The surface this binder covers is largely helical, combining exposed hydrophobic side chains with small serines and a few charges. It belongs to a STAS domain-containing protein from an unclassified Streptomyces, and the binder is an 89-residue helical minibinder.

Target sequence: MTTPLTVAPVRHADGAAGLAVAGEIDLSNSHLLASALDSISGPVRLDLTGVTYLDSAGLSVLFTHAERLDVSATPLIAPVLRMSGLTDLLSRPT

Starting binder sequence: SRKLREELIELLTELFEVMLENYAEKHGLYSKKEIDEYAKDFEEVLRKAPKEILITLVKIKKRMVREEFSDERAEEVLEKIEKVAEELQ

Co-folded model of the target and the binder:
Amino acid sequence: MTTPLTVAPVRHADGAAGLAVAGEIDLSNSHLLASALDSISGPVRLDLTGVTYLDSAGLSVLFTHAERLDVSATPLIAPVLRMSGLTDLLSRPT
Amino acid sequence: SRKLREELIELLTELFEVMLENYAEKHGLYSKKEIDEYAKDFEEVLRKAPKEILITLVKIKKRMVREEFSDERAEEVLEKIEKVAEELQ
């Protein structure tokens, strides 16, 4: 039985593509996030504020797509992403 | 070389752990076990990353340590990282 995870498209007022993720990301379900990201072209606003746990499988997906992502996360997860350097890889000035 | 790349990965992981430990102490987050688990997860990601990503991470970490995380251990690890990254390039 796979760990529950929801990945839902989000439409932003300015037309930007987005994904809202909720649950725990691990090896059993990280392919759902990867598949959703592969289905979208260009920049993606990735909302992880519903994510309570993220392992190496989840981190790997984020690093693979790093140049495309603008990530939001909770105070529990965000420092991990920042200390990894992922946040700065994602947040490029335009 | 492969040995320099592996050394860089180990050092970047150590720096991540030091920085996360400092953050955890200041904010009352993450147990030592959780920090160790995140460090192992981060190391696995780095092993799959191309050299270009590793070098970019060095630049990011250099800025973070000098501007945001002034800590003696972090600075010592960063110095080793800079030497290995220079040799790797």

Every structure here is computed, as is every verdict on whether binding rises, falls or holds; nothing is measured. Each design is made from the best design so far and compared with it, and all mutations are in the binder.

Q: Ile60, in the binder's third helix, packs against the target's Asp88 and Leu89. Is Ile60Leu predicted to bind more tightly or more loosely than the starting design?

A: More loosely, so it is dropped. Leucine touches the same residues, and the binder's Phe42 even gains contact with the target's Phe63. The contacts do not explain the loss.

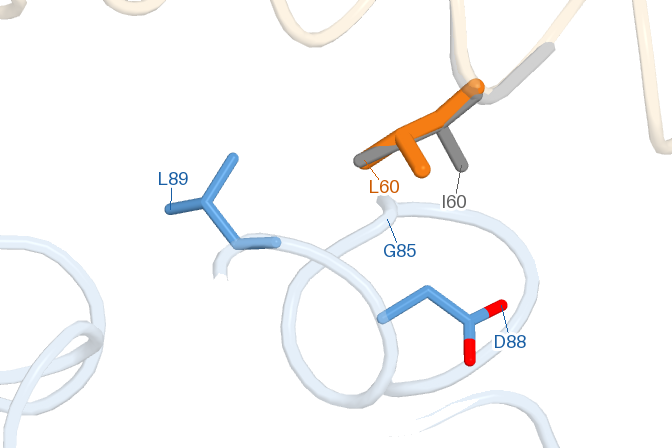
Ile60Leu beside the target's Gly85, Asp88 and Leu89, with the old side chain gray, the new one orange and target residues blue. Throughout, dashed lines are the polar contacts of just the one model drawn; some don't hold up in repeat predictions, and the text doesn't count them.

Q: Leu57, in the same helix, rests on the target's Phe63, Gly85 and Leu89. Would Leu57Tyr likely compromise the binder's hold?

A: Yes, the predicted hold weakens, and leucine stays. The variant cannot be placed reliably on the target. A bulky ring with a polar hydroxyl may fit this hydrophobic spot poorly.

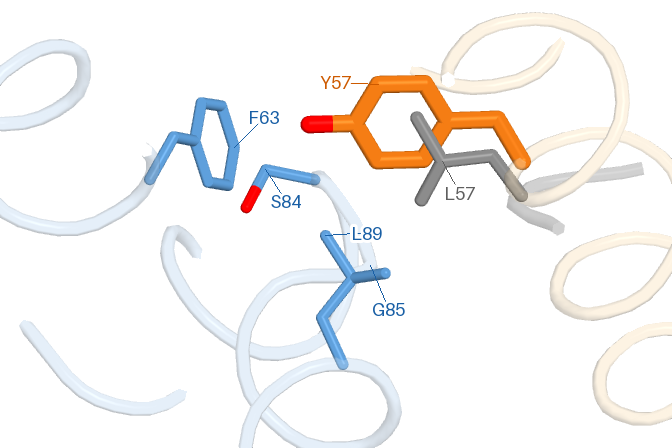
Leu57Tyr with the target's Phe63, Ser84, Gly85 and Leu89.

Q: Phe42, in the second helix, and Lys61, in the third, both touch the target's Ser84, and Lys61 hydrogen-bonds to the backbone of its Met83. Claim: Phe42Asn with Lys61Phe leaves predicted binding about unchanged. True or false?

A: False; predicted binding is far weaker, and neither mutation is kept. No dependable binding arrangement emerges. Phenylalanine cannot supply lysine's hydrogen bond, and asparagine brings polarity to a hydrophobic position, so either could be responsible.

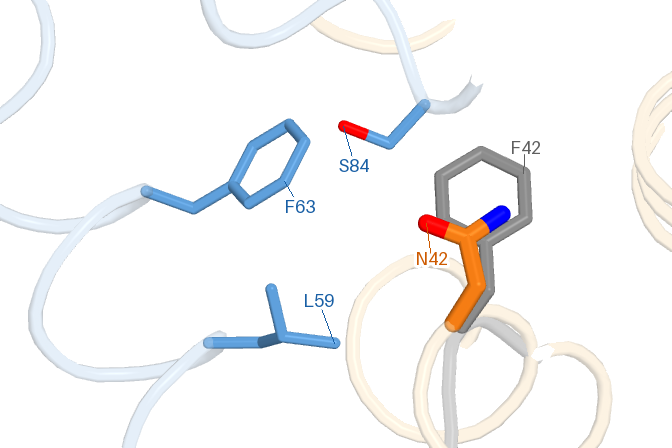
Phe42Asn, with the variant laid onto the earlier design's pose, near the target's Leu59, Phe63 and Ser84.

Q: Tyr30, in a binder loop, hydrogen-bonds to the backbone of the target's Leu76 and packs on Leu76, Pro79 and Val80. Asp41, in the second helix, touches the target's Asp55 and Ser56. Does Tyr30Ala with Asp41Arg tighten or loosen modelled binding?

A: It loosens it, and the pair is discarded. The binder's placement becomes uncertain. Losing tyrosine's ring and hydroxyl is a plausible cause, but the long arginine may contribute too.

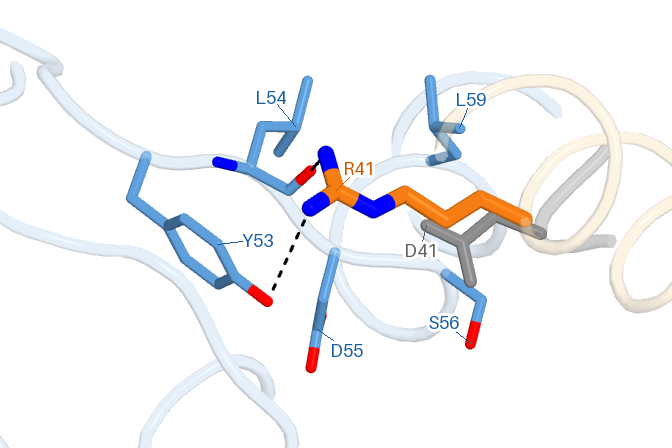
Asp41Arg with the target's Tyr53, Leu54, Asp55, Ser56 and Leu59.

Q: Phe42 packs on the target's Ser84, and Thr56, in the third helix, on its Leu89. Would Phe42Val with Thr56Lys be expected to weaken the hold?

A: No, the predicted hold tightens, and both mutations are carried forward. Val42 only grazes the target's Leu59 and Ser84, while Lys56 still meets Leu89. The binder's Asp41 gains a hydrogen bond to the backbone of the target's Ser56, and its Leu57 loses contact with Phe63. A smaller residue at 42 may let the second helix settle closer, but neither mutation is tested alone.

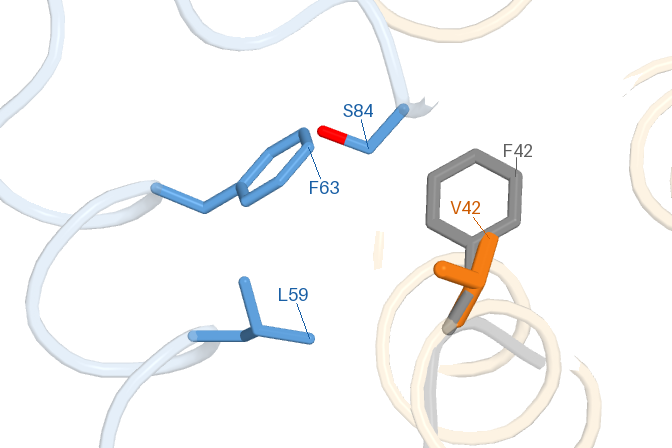
Phe42Val with the target's Leu59, Phe63 and Ser84.

Q: In the updated binder, Ile60 still lies against the target's Asp88 and Leu89. Claim: in this setting, Ile60Leu matches the best design so far in predicted binding. True or false?

A: False; it is again predicted to be weaker, and isoleucine stays. Leucine keeps the same partners. The repeated result suggests that isoleucine's shape, branched close to the backbone, suits this site better.

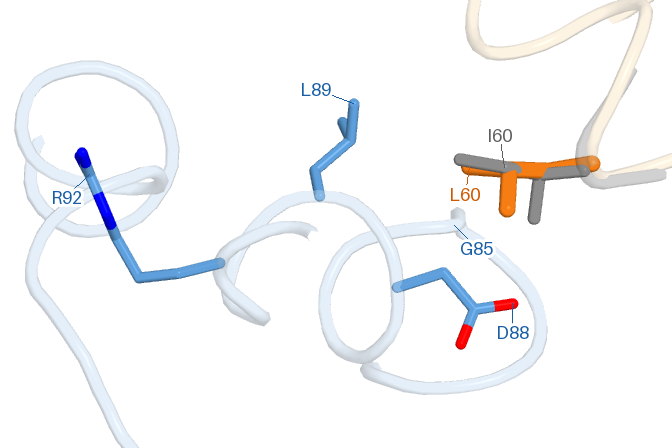
Ile60Leu with the target's Gly85, Asp88, Leu89 and Arg92.

Q: Glu44, in the second helix, packs against the target's Ser56 and hydrogen-bonds to it. Which is predicted to bind more tightly, Glu44His or the best design so far?

A: The best design so far, so glutamate stays. Histidine still touches Ser56 but makes no hydrogen bond. Its stiff ring probably cannot present an acceptor where the flexible carboxylate does.

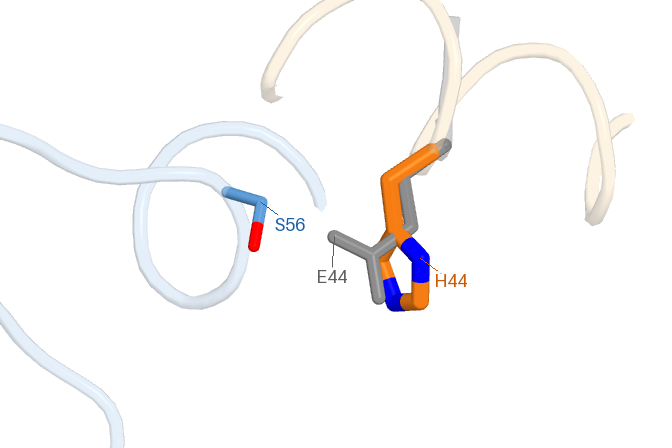
Glu44His next to the target's Ser56.

Q: Met64, in the third helix, packs on the target's Arg82 and Met83. Would Met64Val likely cost the binder some grip?

A: Yes, modelled binding weakens, and the mutation is dropped. Valine loses those contacts and just brushes the target's Asp88. It seems too short to reach across, and it is also a poorer helix former.

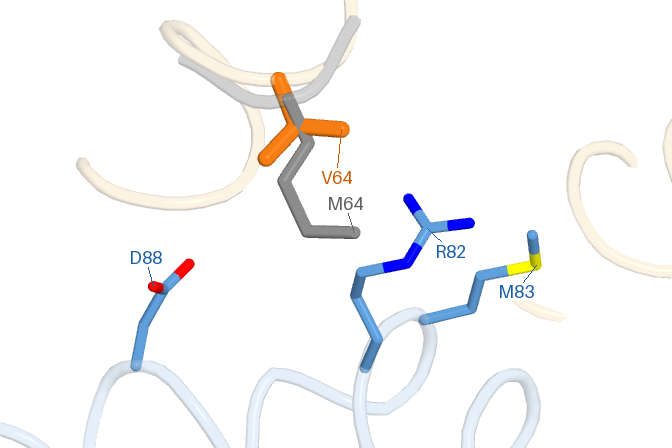
Met64Val with the target's Arg82, Met83 and Asp88.

Q: Val45, in the second helix, sits against the target's Leu59, Ser60 and Phe63. Claim: Val45Ala is predicted to bind about as well as the best design so far. True or false?

A: False; it is predicted to bind better, and it is carried forward. Alanine keeps the same partners. The binder's Leu46 and Leu57 now pack on the target's Phe63, and its Lys56 forms a salt bridge with Glu67. Trimming the side chain probably lets the surfaces close up, bringing neighbors into reach.

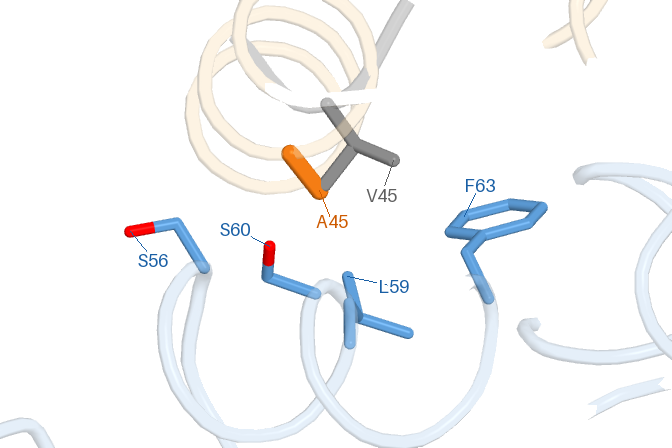
Val45Ala with the target's Ser56, Leu59, Ser60 and Phe63.

Q: The binder's Asp41 lies against the target's Asp55 and Ser56. Is Asp41Asn expected to bind more tightly or more loosely?

A: Neither; predicted binding is about the same, and aspartate is retained. Asparagine keeps those neighbors and hydrogen-bonds to the target's Tyr53, as does the binder's Glu37. Removing a negative charge beside Asp55 looks helpful on paper, but these exposed hydrogen bonds may be worth little more than bonds to water.

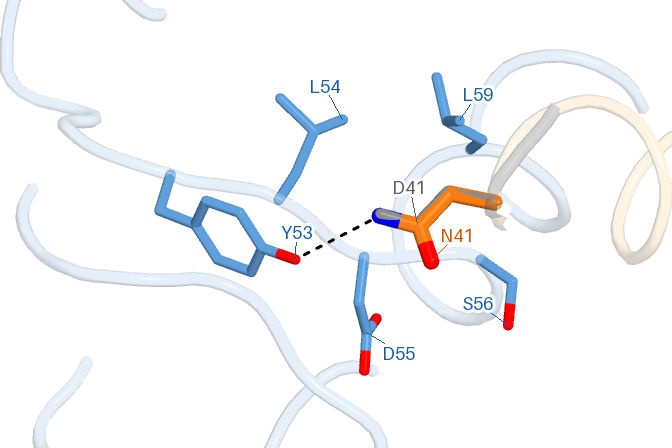
Asp41Asn with the target's Tyr53, Leu54, Asp55, Ser56 and Leu59.

Q: The binder's Ala45 touches the target's Leu59, Ser60 and Phe63. Would Ala45Ile likely compromise the hold?

A: Yes, predicted binding is far weaker, and alanine stays. Isoleucine meets Leu59 and Phe63 but not Ser60. The binder's Tyr30, Glu44 and Leu46 lose their packing on the target's Pro79, Ser56 and Phe63, respectively. The branched side chain appears to wedge the surfaces apart.

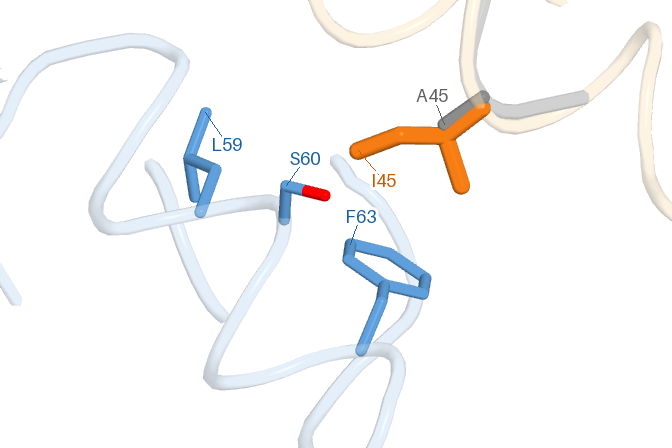
Ala45Ile, with the old binder laid onto the new pose, near the target's Leu59, Ser60 and Phe63.

Q: Phe16, in the first helix, covers the target's Val80, Met83 and Ser84. Claim: Phe16Ala makes little difference to predicted binding. True or false?

A: False; predicted binding drops, and phenylalanine stays. Alanine makes only glancing contact with Met83 and Ser84, although the binder's Val42 now packs on Ser84. Removing the ring probably leaves a gap over this largely hydrophobic patch.

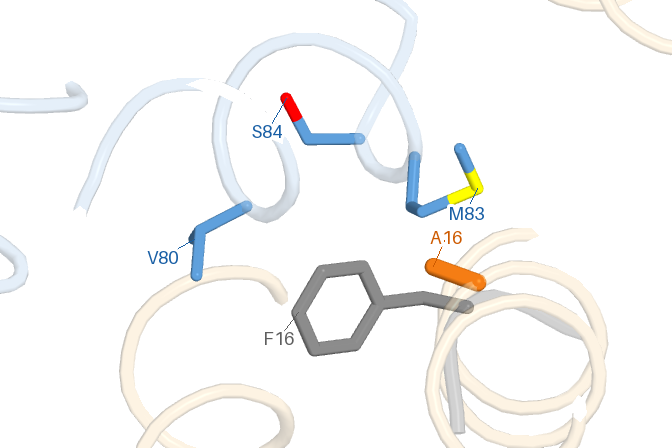
Phe16Ala with the target's Val80, Met83 and Ser84.

Q: With the binder's Ala45 resting on the target's Leu59, Ser60 and Phe63, would Ala45Lys give tighter or looser modelled binding?

A: Far looser, so it is discarded. The binder shifts, and lysine touches only Phe63. New contacts form with the target's Leu76 and Tyr53, but the binder's Phe16 and Leu20 leave Val80, and Tyr30 loses its hydrogen bond to Leu76. A long, charged side chain probably cannot be buried here.

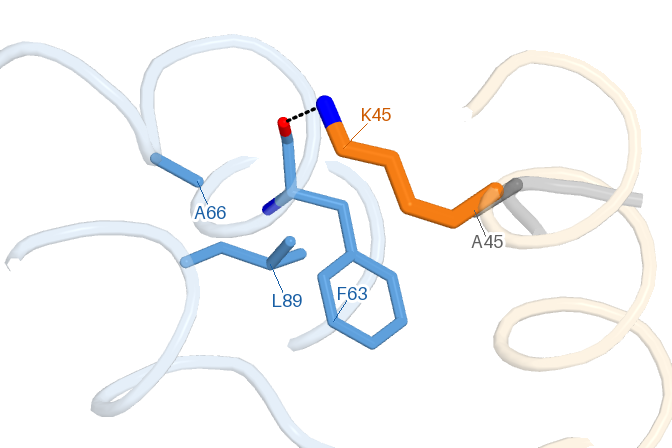
Ala45Lys, with the old binder laid onto the new pose, near the target's Phe63, Ala66 and Leu89.

Q: Ala45 meets the target's Leu59, Ser60 and Phe63, while Glu68, in the third helix, forms a salt bridge with its Arg82. Would Ala45Met with Glu68Arg be expected to loosen the hold?

A: Yes, the predicted hold is weaker, and neither is kept. Methionine retains alanine's partners, but the binder's Leu46 loses Phe63, and Arg68 finds no lasting partner on the target. Crowding at 45 and a positive charge near Arg82 could each be the cause.

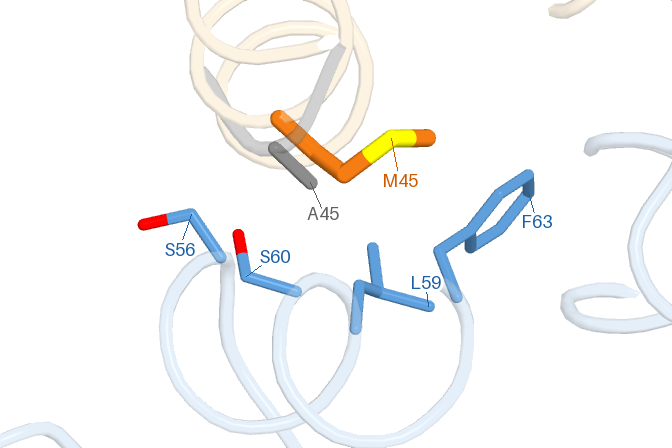
Ala45Met with the target's Ser56, Leu59, Ser60 and Phe63.

Q: Start again from the binder's Ala45, against the target's Leu59, Ser60 and Phe63. Claim: Ala45Asp preserves predicted binding. True or false?

A: False; predicted binding falls a long way, and alanine remains. No trustworthy pose is found. Although aspartate is short, stripping water from its charge beside leucine and phenylalanine is likely to be costly.

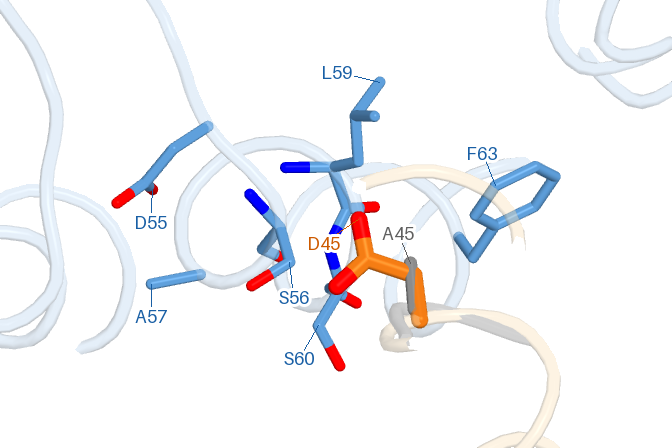
Ala45Asp, with the variant laid onto the earlier design's pose, near the target's Ser56, Leu59, Ser60 and Phe63.

Q: The binder's Met64 packs on the target's Arg82 and Met83. Is Met64Gln predicted to bind more tightly or more loosely than the best design so far?

A: More tightly, and it is kept. Glutamine hydrogen-bonds to the backbone of Arg82 and to the target's Asp88, while the binder's Lys56 adds packing on Glu67. Glutamine has roughly methionine's reach, which valine lacks, and its amide probably suits these polar groups better.

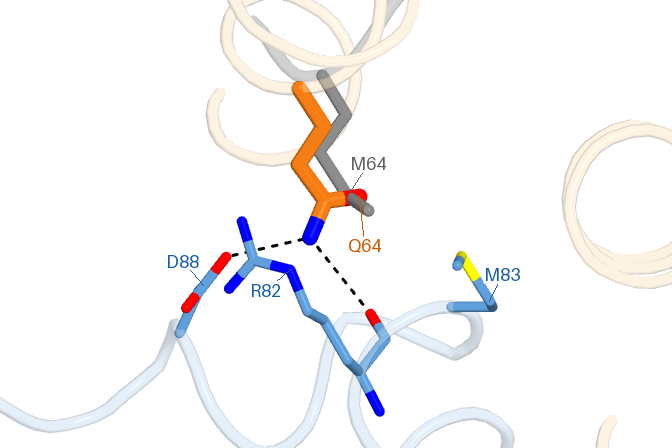
Met64Gln with the target's Arg82, Met83 and Asp88.

This design is the best overall, carrying Phe42Val, Val45Ala, Thr56Lys and Met64Gln. It is predicted to bind far better than the start, with a confidently modelled interface.

Final binder sequence: SRKLREELIELLTELFEVMLENYAEKHGLYSKKEIDEYAKDVEEALRKAPKEILIKLVKIKKRQVREEFSDERAEEVLEKIEKVAEELQ

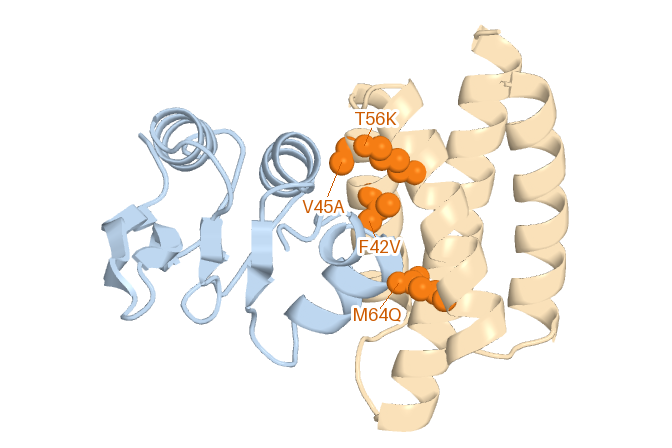
The final complex, with the target pale blue, the binder pale orange and side chains that differ from the start as orange spheres.

The predictions favor a binder that fits closely over the target's hydrophobic surface. Binder position 45, facing Leu59, Ser60 and Phe63, does best with tiny, nonpolar alanine, which appears to let Leu46 and Leu57 reach Phe63. Position 16 needs bulk, with phenylalanine covering the target's Val80 and Met83, flanked by the binder's Met19, Leu20 and Tyr23. Leucine at 57 and isoleucine at 60 are preferred against the target's Leu89.

Around this core, the predictions favor polar side chains that reach their partners: glutamate at 44 for the target's Ser56, and glutamine at 64 for Asp88 and the Arg82 backbone. Position 41 accepts aspartate or asparagine. The modelled interface also includes backbone hydrogen bonds from the binder's Tyr30 and Lys61, and salt bridges from its Lys56, Arg63 and Glu68 to the target's Glu67, Asp88 and Arg82, though none of these residues is tested alone, and neither is Val42.

Above all, the predictions advise against bulk or charge at 45. They also disfavor alanine at 16, histidine at 44, tyrosine at 57, leucine at 60 and valine at 64.